Mutating a Minibinder Against a Campylobacterota DUF1311 Protein

The target is a DUF1311 domain-containing protein from Campylobacterota.

Target sequence: MKKFLLLAIVSLAFADMKTSQIVAIDAIIQTYKSRLACLENNEANFCIDKFPLDQRSDTLAKTFAMSFPKAFYASKLQRDIKILEKQKLCFGRAVSEIEAKKCFNQF

Starting minibinder sequence: MGKKSKKKKKKKKEKELEEFLKGAKKFIKLMKKLLKENIKENPNDPEKIKEFLEDFKKELKDIPALLKEFFPDLL

Structure prediction before any mutation:
Amino acid sequence: MKKFLLLAIVSLAFADMKTSQIVAIDAIIQTYKSRLACLENNEANFCIDKFPLDQRSDTLAKTFAMSFPKAFYASKLQRDIKILEKQKLCFGRAVSEIEAKKCFNQF
Amino acid sequence: MGKKSKKKKKKKKEKELEEFLKGAKKFIKLMKKLLKENIKENPNDPEKIKEFLEDFKKELKDIPALLKEFFPDLL
């Protein structure tokens, strides 16, 4: 009896962890897509401030935007979206915590 | 004149490469400065320093990857 309940609890915790990662990845993808659309008519720093993620990520994004012309930041966003979409699929396929952890390191 | 744009394309691409390399040099300098500042601000938090190092490494790896994507004829 207790073995089956423990297995059920562990399985629910793993499914919740996968779902949380996929939701977080999707949120980042949507933010990057919003920044891309914003860049058509605006400076990179404005678009980063309008569609923020977190202080560390945004500081790194602004550092890139200070160093490169806007077109290179737009291209970086497009590349990063493609990587994130692959990472999302990796988490969707993972059936163990070990496989899910590899999704962070693979991309 | 418009049909003879091969020279104009090459000159534009060389200018873009020059801008990219200049930007990369500036980015690396600024990233080093950011890393030093974050280490000073978090001296007793090795896990946070480790997170900064992983992010720093990832951003630096983007430079050669973007170079390869934008200027494939160099390789």

All structures and binding effects described here are computed, and only experiments could confirm them.

1. The Phe20Asn variant is predicted to gain affinity for the target. In the binder's first helix, Phe20 rests against target Phe68 and Phe72; asparagine keeps both neighbors and also reaches target Pro69, while several contacts shift along the binder's second helix. A compact polar side chain may fit this junction of loop and helix better than a bulky ring. The variant becomes the running best.

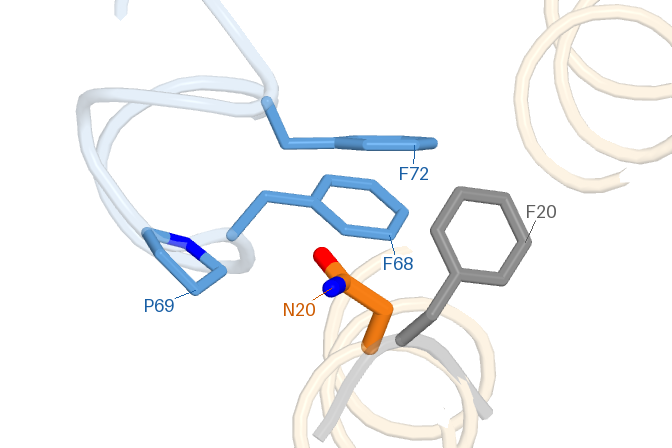
Phe20Asn, with the old side chain in gray, the new one in orange, and target Phe68, Pro69 and Phe72 in blue. Only one of the repeated predictions is pictured each time, with dashes for its possible hydrogen bonds; the discussion ignores those that don't recur across predictions.

2. When Leu30Val and Phe70Arg are modeled together, the stability of the complex is essentially unaffected. In the first helix, valine keeps target Thr63 but lets go of Met66. In the second, arginine gives up target Ala71, stays against Phe72 and forms a hydrogen bond to Ser75. That bond may offset the lost packing. Neither mutation is kept.

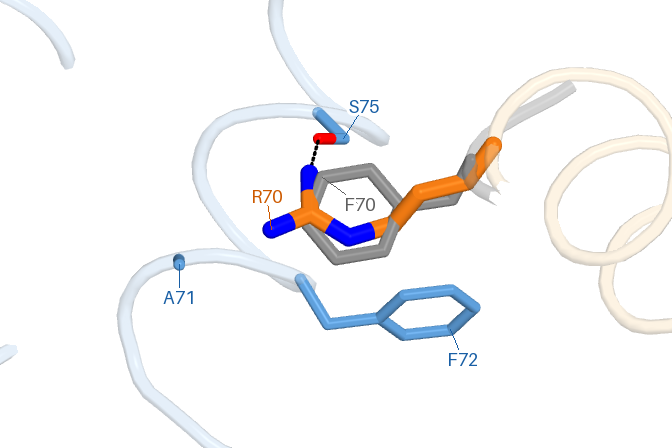
Phe70Arg beside target Ala71, Phe72 and Ser75.

3. Predicted binding by the Glu19Tyr and Gly23Ser variant trails far behind that of the running best. Beforehand, in the first helix, Glu19 lies against target Pro69 and Gly23 grazes target Ser67 and Phe68. The variant cannot be placed reliably on the target, so its contacts are unknown. Added bulk may crowd this close approach, but either mutation could be responsible, and both are discarded.

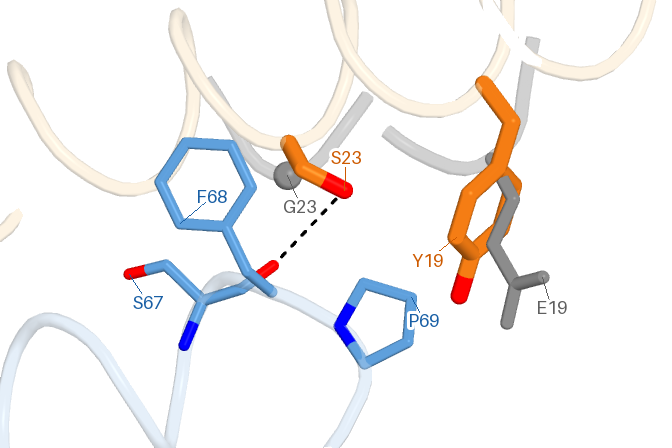
Gly23Ser and Glu19Tyr with target Ser67, Phe68 and Pro69.

4. In silico, Leu34Arg should not appreciably alter affinity for the target. The first-helix leucine sits against target Thr59 and Thr63, whereas arginine forms a hydrogen bond to Thr63. Threonine offers both a methyl group and a hydroxyl, so this may be an even trade of nonpolar for polar contact. The running best is unchanged.

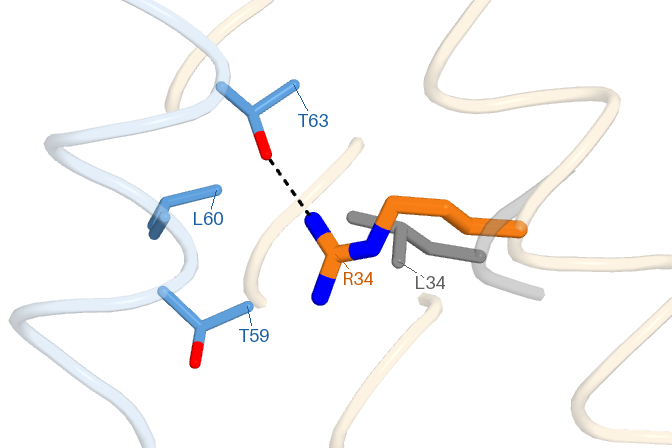
Leu34Arg near target Thr59, Leu60 and Thr63.

5. The likely effect of Glu14Lys with Leu34Gln is that modeled binding gets stronger. Binder position 14, in the first helix, has no lasting target contact before or after. Gln34 replaces leucine's packing against target Thr59 and Thr63 with a hydrogen bond to Thr63. Arginine makes such a bond without benefit, so the gain may reflect either the smaller, neutral amide or the charge reversal at position 14. Both mutations are carried forward.

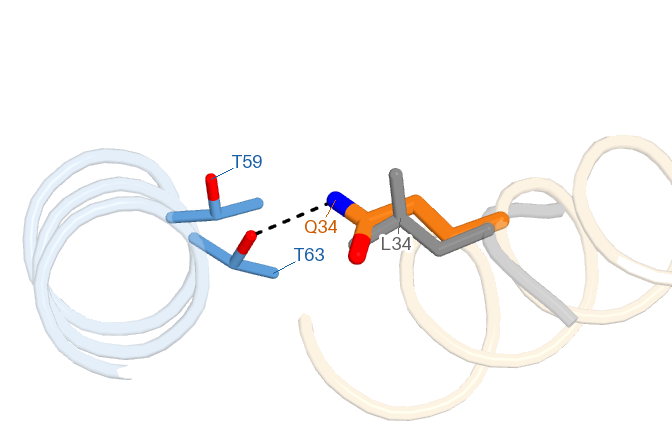
Leu34Gln beside target Thr59 and Thr63.

6. The Gln34Ser and Leu66Val variant is predicted to lose much of its affinity. In the running best, Gln34 bonds to target Thr63, and Leu66 in the second helix nestles among target Phe72, Ser75, Lys76 and Arg79. With both shortened, no dependable bound arrangement emerges. The smaller side chains may fail to reach their partners, though their effects cannot be separated. Neither is kept.

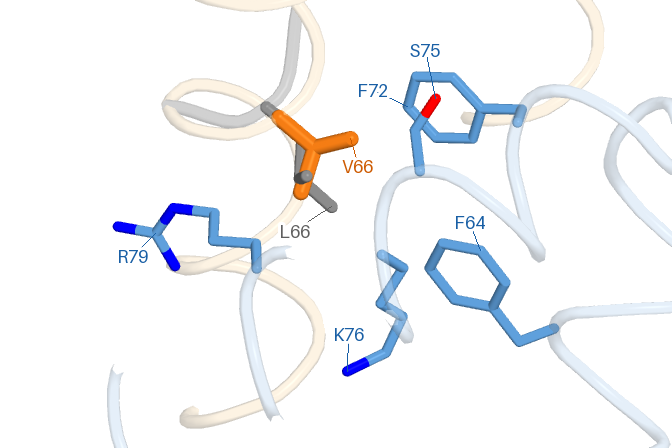
Leu66Val with target Phe64, Phe72, Ser75, Lys76 and Arg79.

7. When Glu51Gln and Glu59Arg are modeled, the complex is greatly destabilized. These second-helix glutamates form salt bridges with target Arg56 and Lys76, respectively. Gln51 has no persistent partner, and Arg59 retains only the packing against target Leu60. Binder Lys26 also loses its hydrogen bond to the backbone of target Met66. Removing negative charge and adding positive charge probably suits this basic surface poorly. Both mutations are dropped.

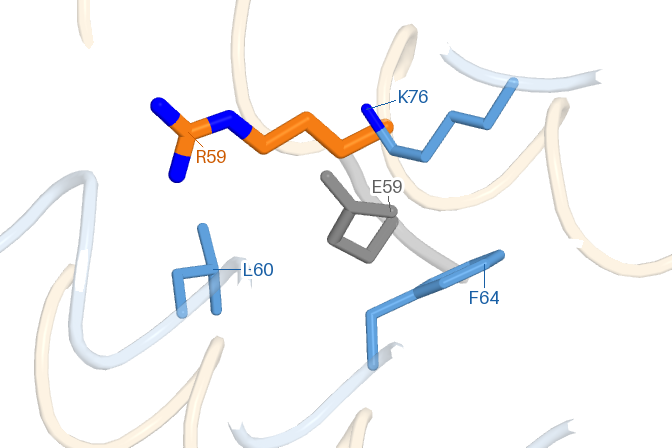
Glu59Arg near target Leu60, Phe64 and Lys76.

8. Computed binding by the Ala65Ile and Phe70Leu variant surpasses that of the running best. Both sites lie in the second helix. Binder residue 65 only brushes target Arg79 in either form. Phe70 by now rests only on target Ser75, whereas leucine engages Phe72 as well. The more flexible leucine may settle better against that ring, although the pair shares the credit. This variant becomes the running best.

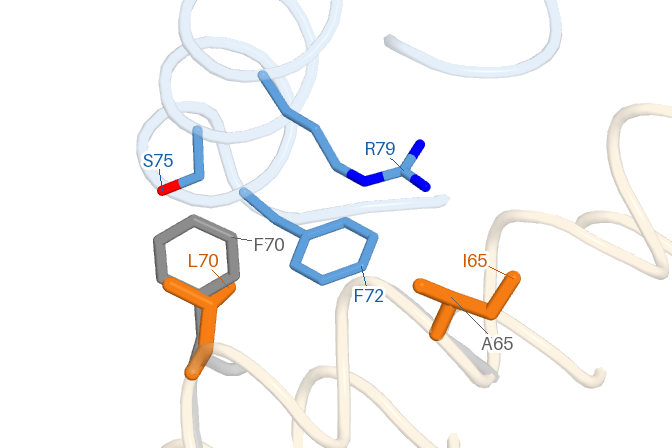
Phe70Leu and Ala65Ile with target Phe72, Ser75 and Arg79.

9. In silico, Gln34Lys with Ile65Ala should leave affinity about where it is. Lysine leans against target Thr63 in place of glutamine's hydrogen bond, and alanine, like isoleucine, hardly meets target Arg79. Neither that bond nor the bulk of Ile65 appears essential. The running best stays as it is.

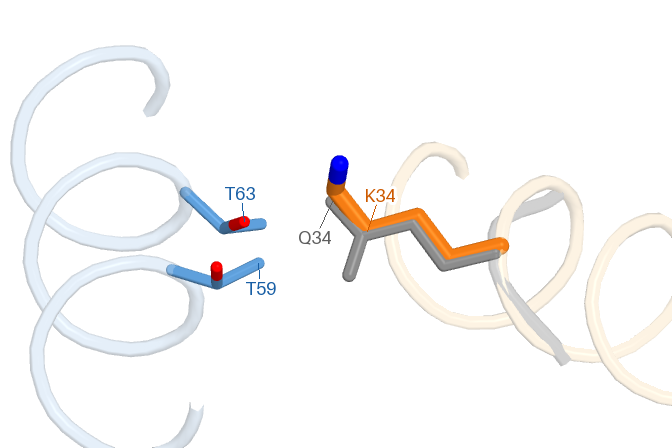
Gln34Lys beside target Thr59 and Thr63.

10. The expected effect of Glu19Lys is that binding gets neither stronger nor weaker. Glutamate and lysine alike only skim target Pro69 from the first helix. Proline offers no charge to pair with, which may explain why the reversal matters so little. Glu19 is retained.

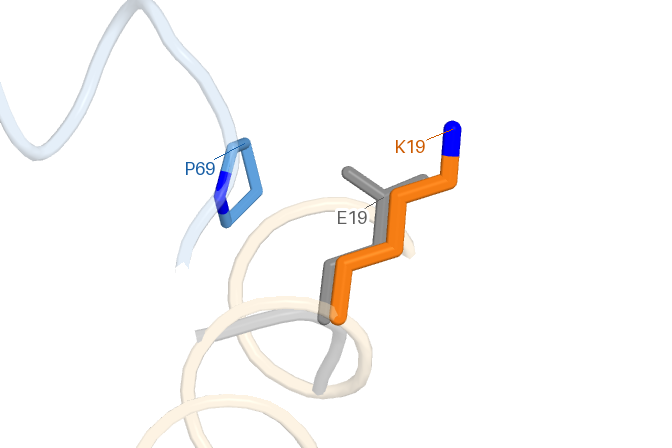
Glu19Lys next to target Pro69.

11. The Ala24Ile and Glu69Tyr variant is predicted to lose affinity. In the first helix, isoleucine contacts target Phe68 as alanine does, while binder Phe27 slips away from target Leu60. In the second, tyrosine lies against target Arg79 but cannot reproduce glutamate's salt bridge to it. The missing charge pair is a plausible cause, though crowding by Ile24 may contribute. Both are set aside.

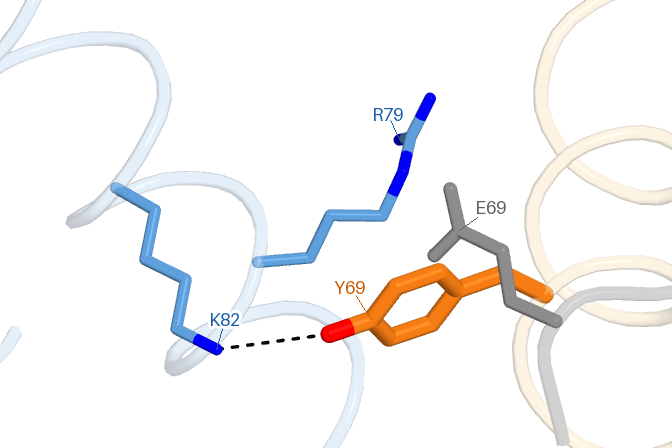
Glu69Tyr near target Arg79 and Lys82.

12. When Lys4Met and Asn20Gln are modeled, the complex is strongly destabilized. Binder position 4, early in the first helix, makes no sustained target contact in either form, and glutamine meets target Pro69 and Phe72 just as asparagine does. The contacts do not explain the loss, and neither mutation is kept.

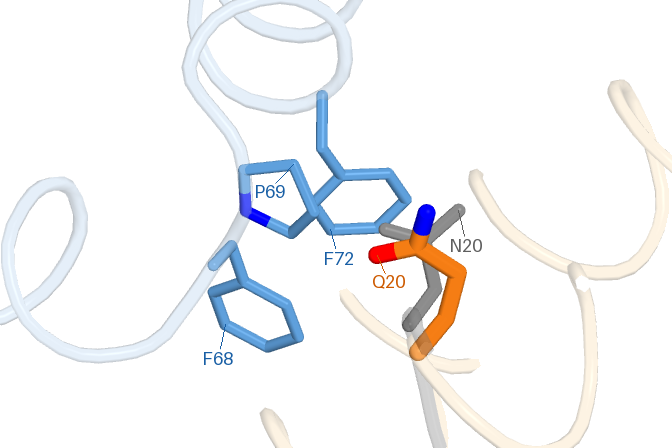
Asn20Gln with target Phe68, Pro69 and Phe72.

13. Predicted binding by the Ala24Val and Lys26Val variant resembles that of the running best. In the first helix, Val24 preserves the contact with target Phe68. Val26 stays against target Ser67 but lacks lysine's hydrogen bond to the backbone of target Met66. That bond seems dispensable, unless valine packing compensates for it. The running best is unchanged.

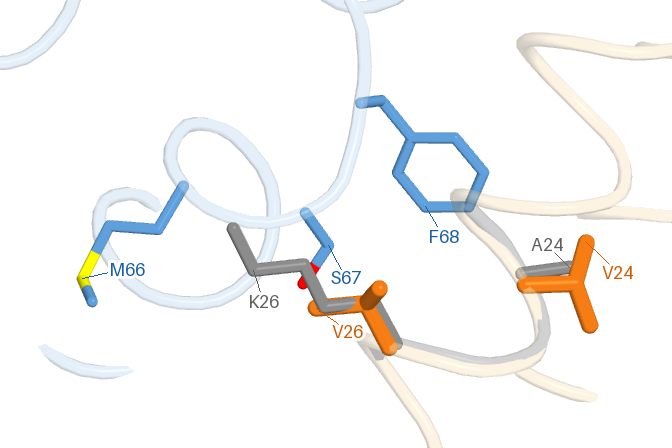
Lys26Val and Ala24Val beside target Met66, Ser67 and Phe68.

14. In silico, Phe27Val with Leu70Ser should lower affinity sharply. From the first helix, Phe27 spans target Leu60, Thr63, Phe64, Ser67 and Phe68; valine no longer reaches Leu60 or Phe64. Ser70 scarcely meets target Phe72 and Ser75, against which leucine fits. Lost hydrophobic packing at either or both sites probably outweighs the contacts gained elsewhere. Both mutations are rejected.

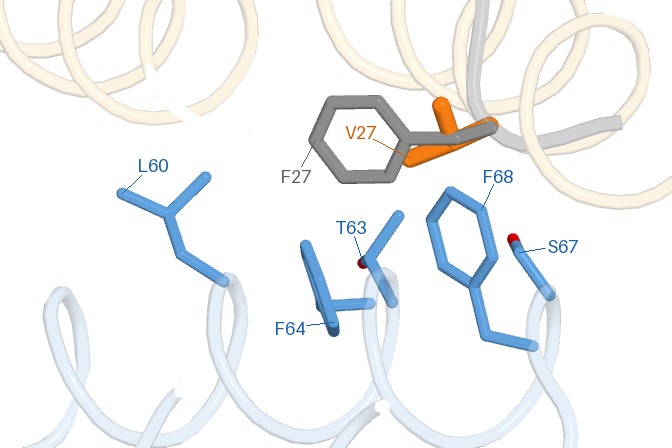
Phe27Val among target Leu60, Thr63, Phe64, Ser67 and Phe68.

15. The likely effect of Glu59Ala with Ile65Ala is that computed binding stays about the same. Ala59 gives up both the packing against target Leu60 and the salt bridge to target Lys76, while binder residue 65 remains at the fringe of target Arg79. The bridge thus appears expendable, suggesting that the loss in trial 7 comes from introducing Arg59, replacing Glu51, or both. Neither alanine is adopted.

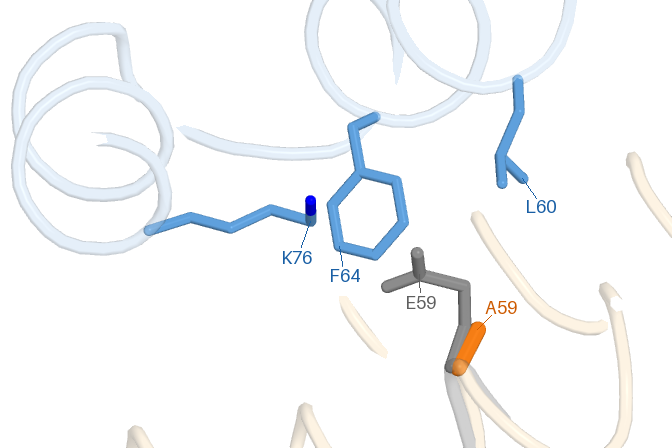
Glu59Ala near target Leu60, Phe64 and Lys76.

16. The Asn20Phe and Asp55Phe variant is expected to lose a great deal of affinity. Phe20 exchanges target Pro69 for Phe68, and binder Leu66 and Leu67 part from target Phe72. In the second helix, Phe55 lies against target Arg56 and Leu60 but forfeits aspartate's salt bridge to Arg56. Trial 1 already favors asparagine over phenylalanine at position 20, and the lost bridge may add to the cost. Both are discarded.

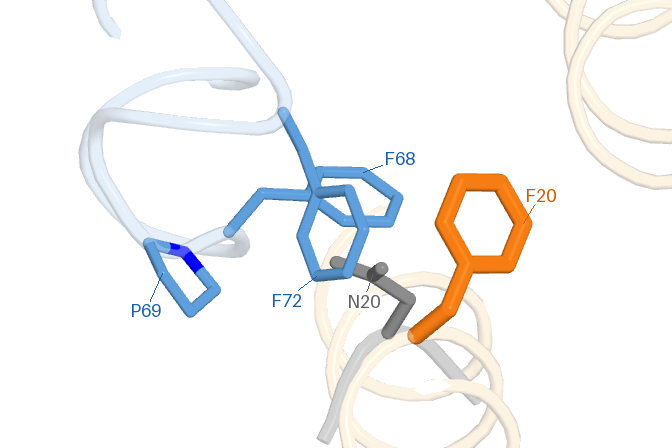
Asn20Phe with target Phe68, Pro69 and Phe72.

17. When Ile63Val and Ile65Met are modeled, the complex is destabilized. In the second helix, Val63 keeps isoleucine's partners, target Phe64 and Phe68, and Met65 turns a glancing contact with target Arg79 into a closer one. These contacts give no clear explanation, although valine may fill the space beside the rings less completely. Neither mutation is kept.

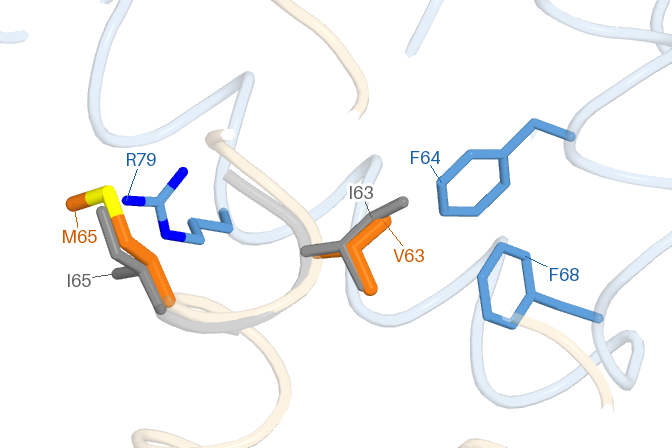
Ile63Val and Ile65Met with target Phe64, Phe68 and Arg79.

The best design overall comes from trial 8. It carries Glu14Lys, Phe20Asn, Leu34Gln, Ala65Ile and Phe70Leu, and is predicted to bind far better than the starting design, with a confidently modeled interface.

Final sequence: MGKKSKKKKKKKKKKELEENLKGAKKFIKLMKKQLKENIKENPNDPEKIKEFLEDFKKELKDIPILLKELFPDLL

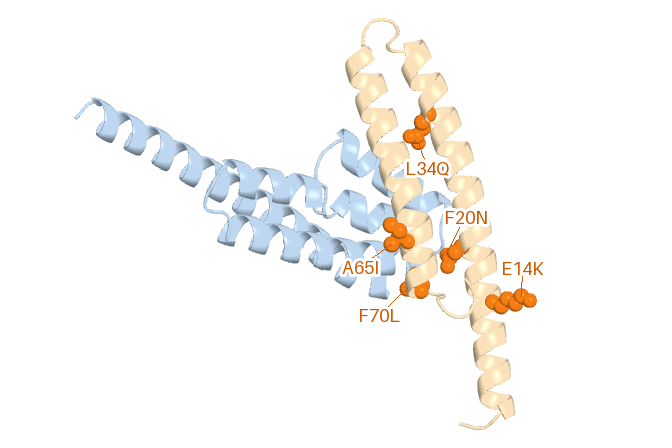
The final complex, with the target in pale blue, the binder in pale orange, and side chains that differ from the start as orange spheres.

Against this target, the predictions favor a binder that covers the hydrophobic surface of target Leu60, Phe64, Phe68 and Phe72 with substantial nonpolar side chains: an aromatic ring at binder position 27, isoleucine at 63, and leucines at 66 and 70. Alongside them, the binder's acidic Glu51 and Asp55 pair with target Arg56, and its Asp62 and Glu69 with target Arg79. At binder position 20, compact asparagine gives the only gain traced to a single mutation. Binder position 34 accepts glutamine or lysine opposite target Thr63, while the hydrogen bond from binder Lys26 and the salt bridge from binder Glu59 appear optional.

The predictions disfavor binders with larger residues at position 20, added bulk at 19 and 23 together, valine at 27, 63 or 66, or serine at 34 or 70. They also argue against removing the acids at 51, 55 or 69, or placing a positive charge at 59, near target Lys76. Most of these cautions rest on paired mutations, so they apply more firmly to the combinations than to any one residue.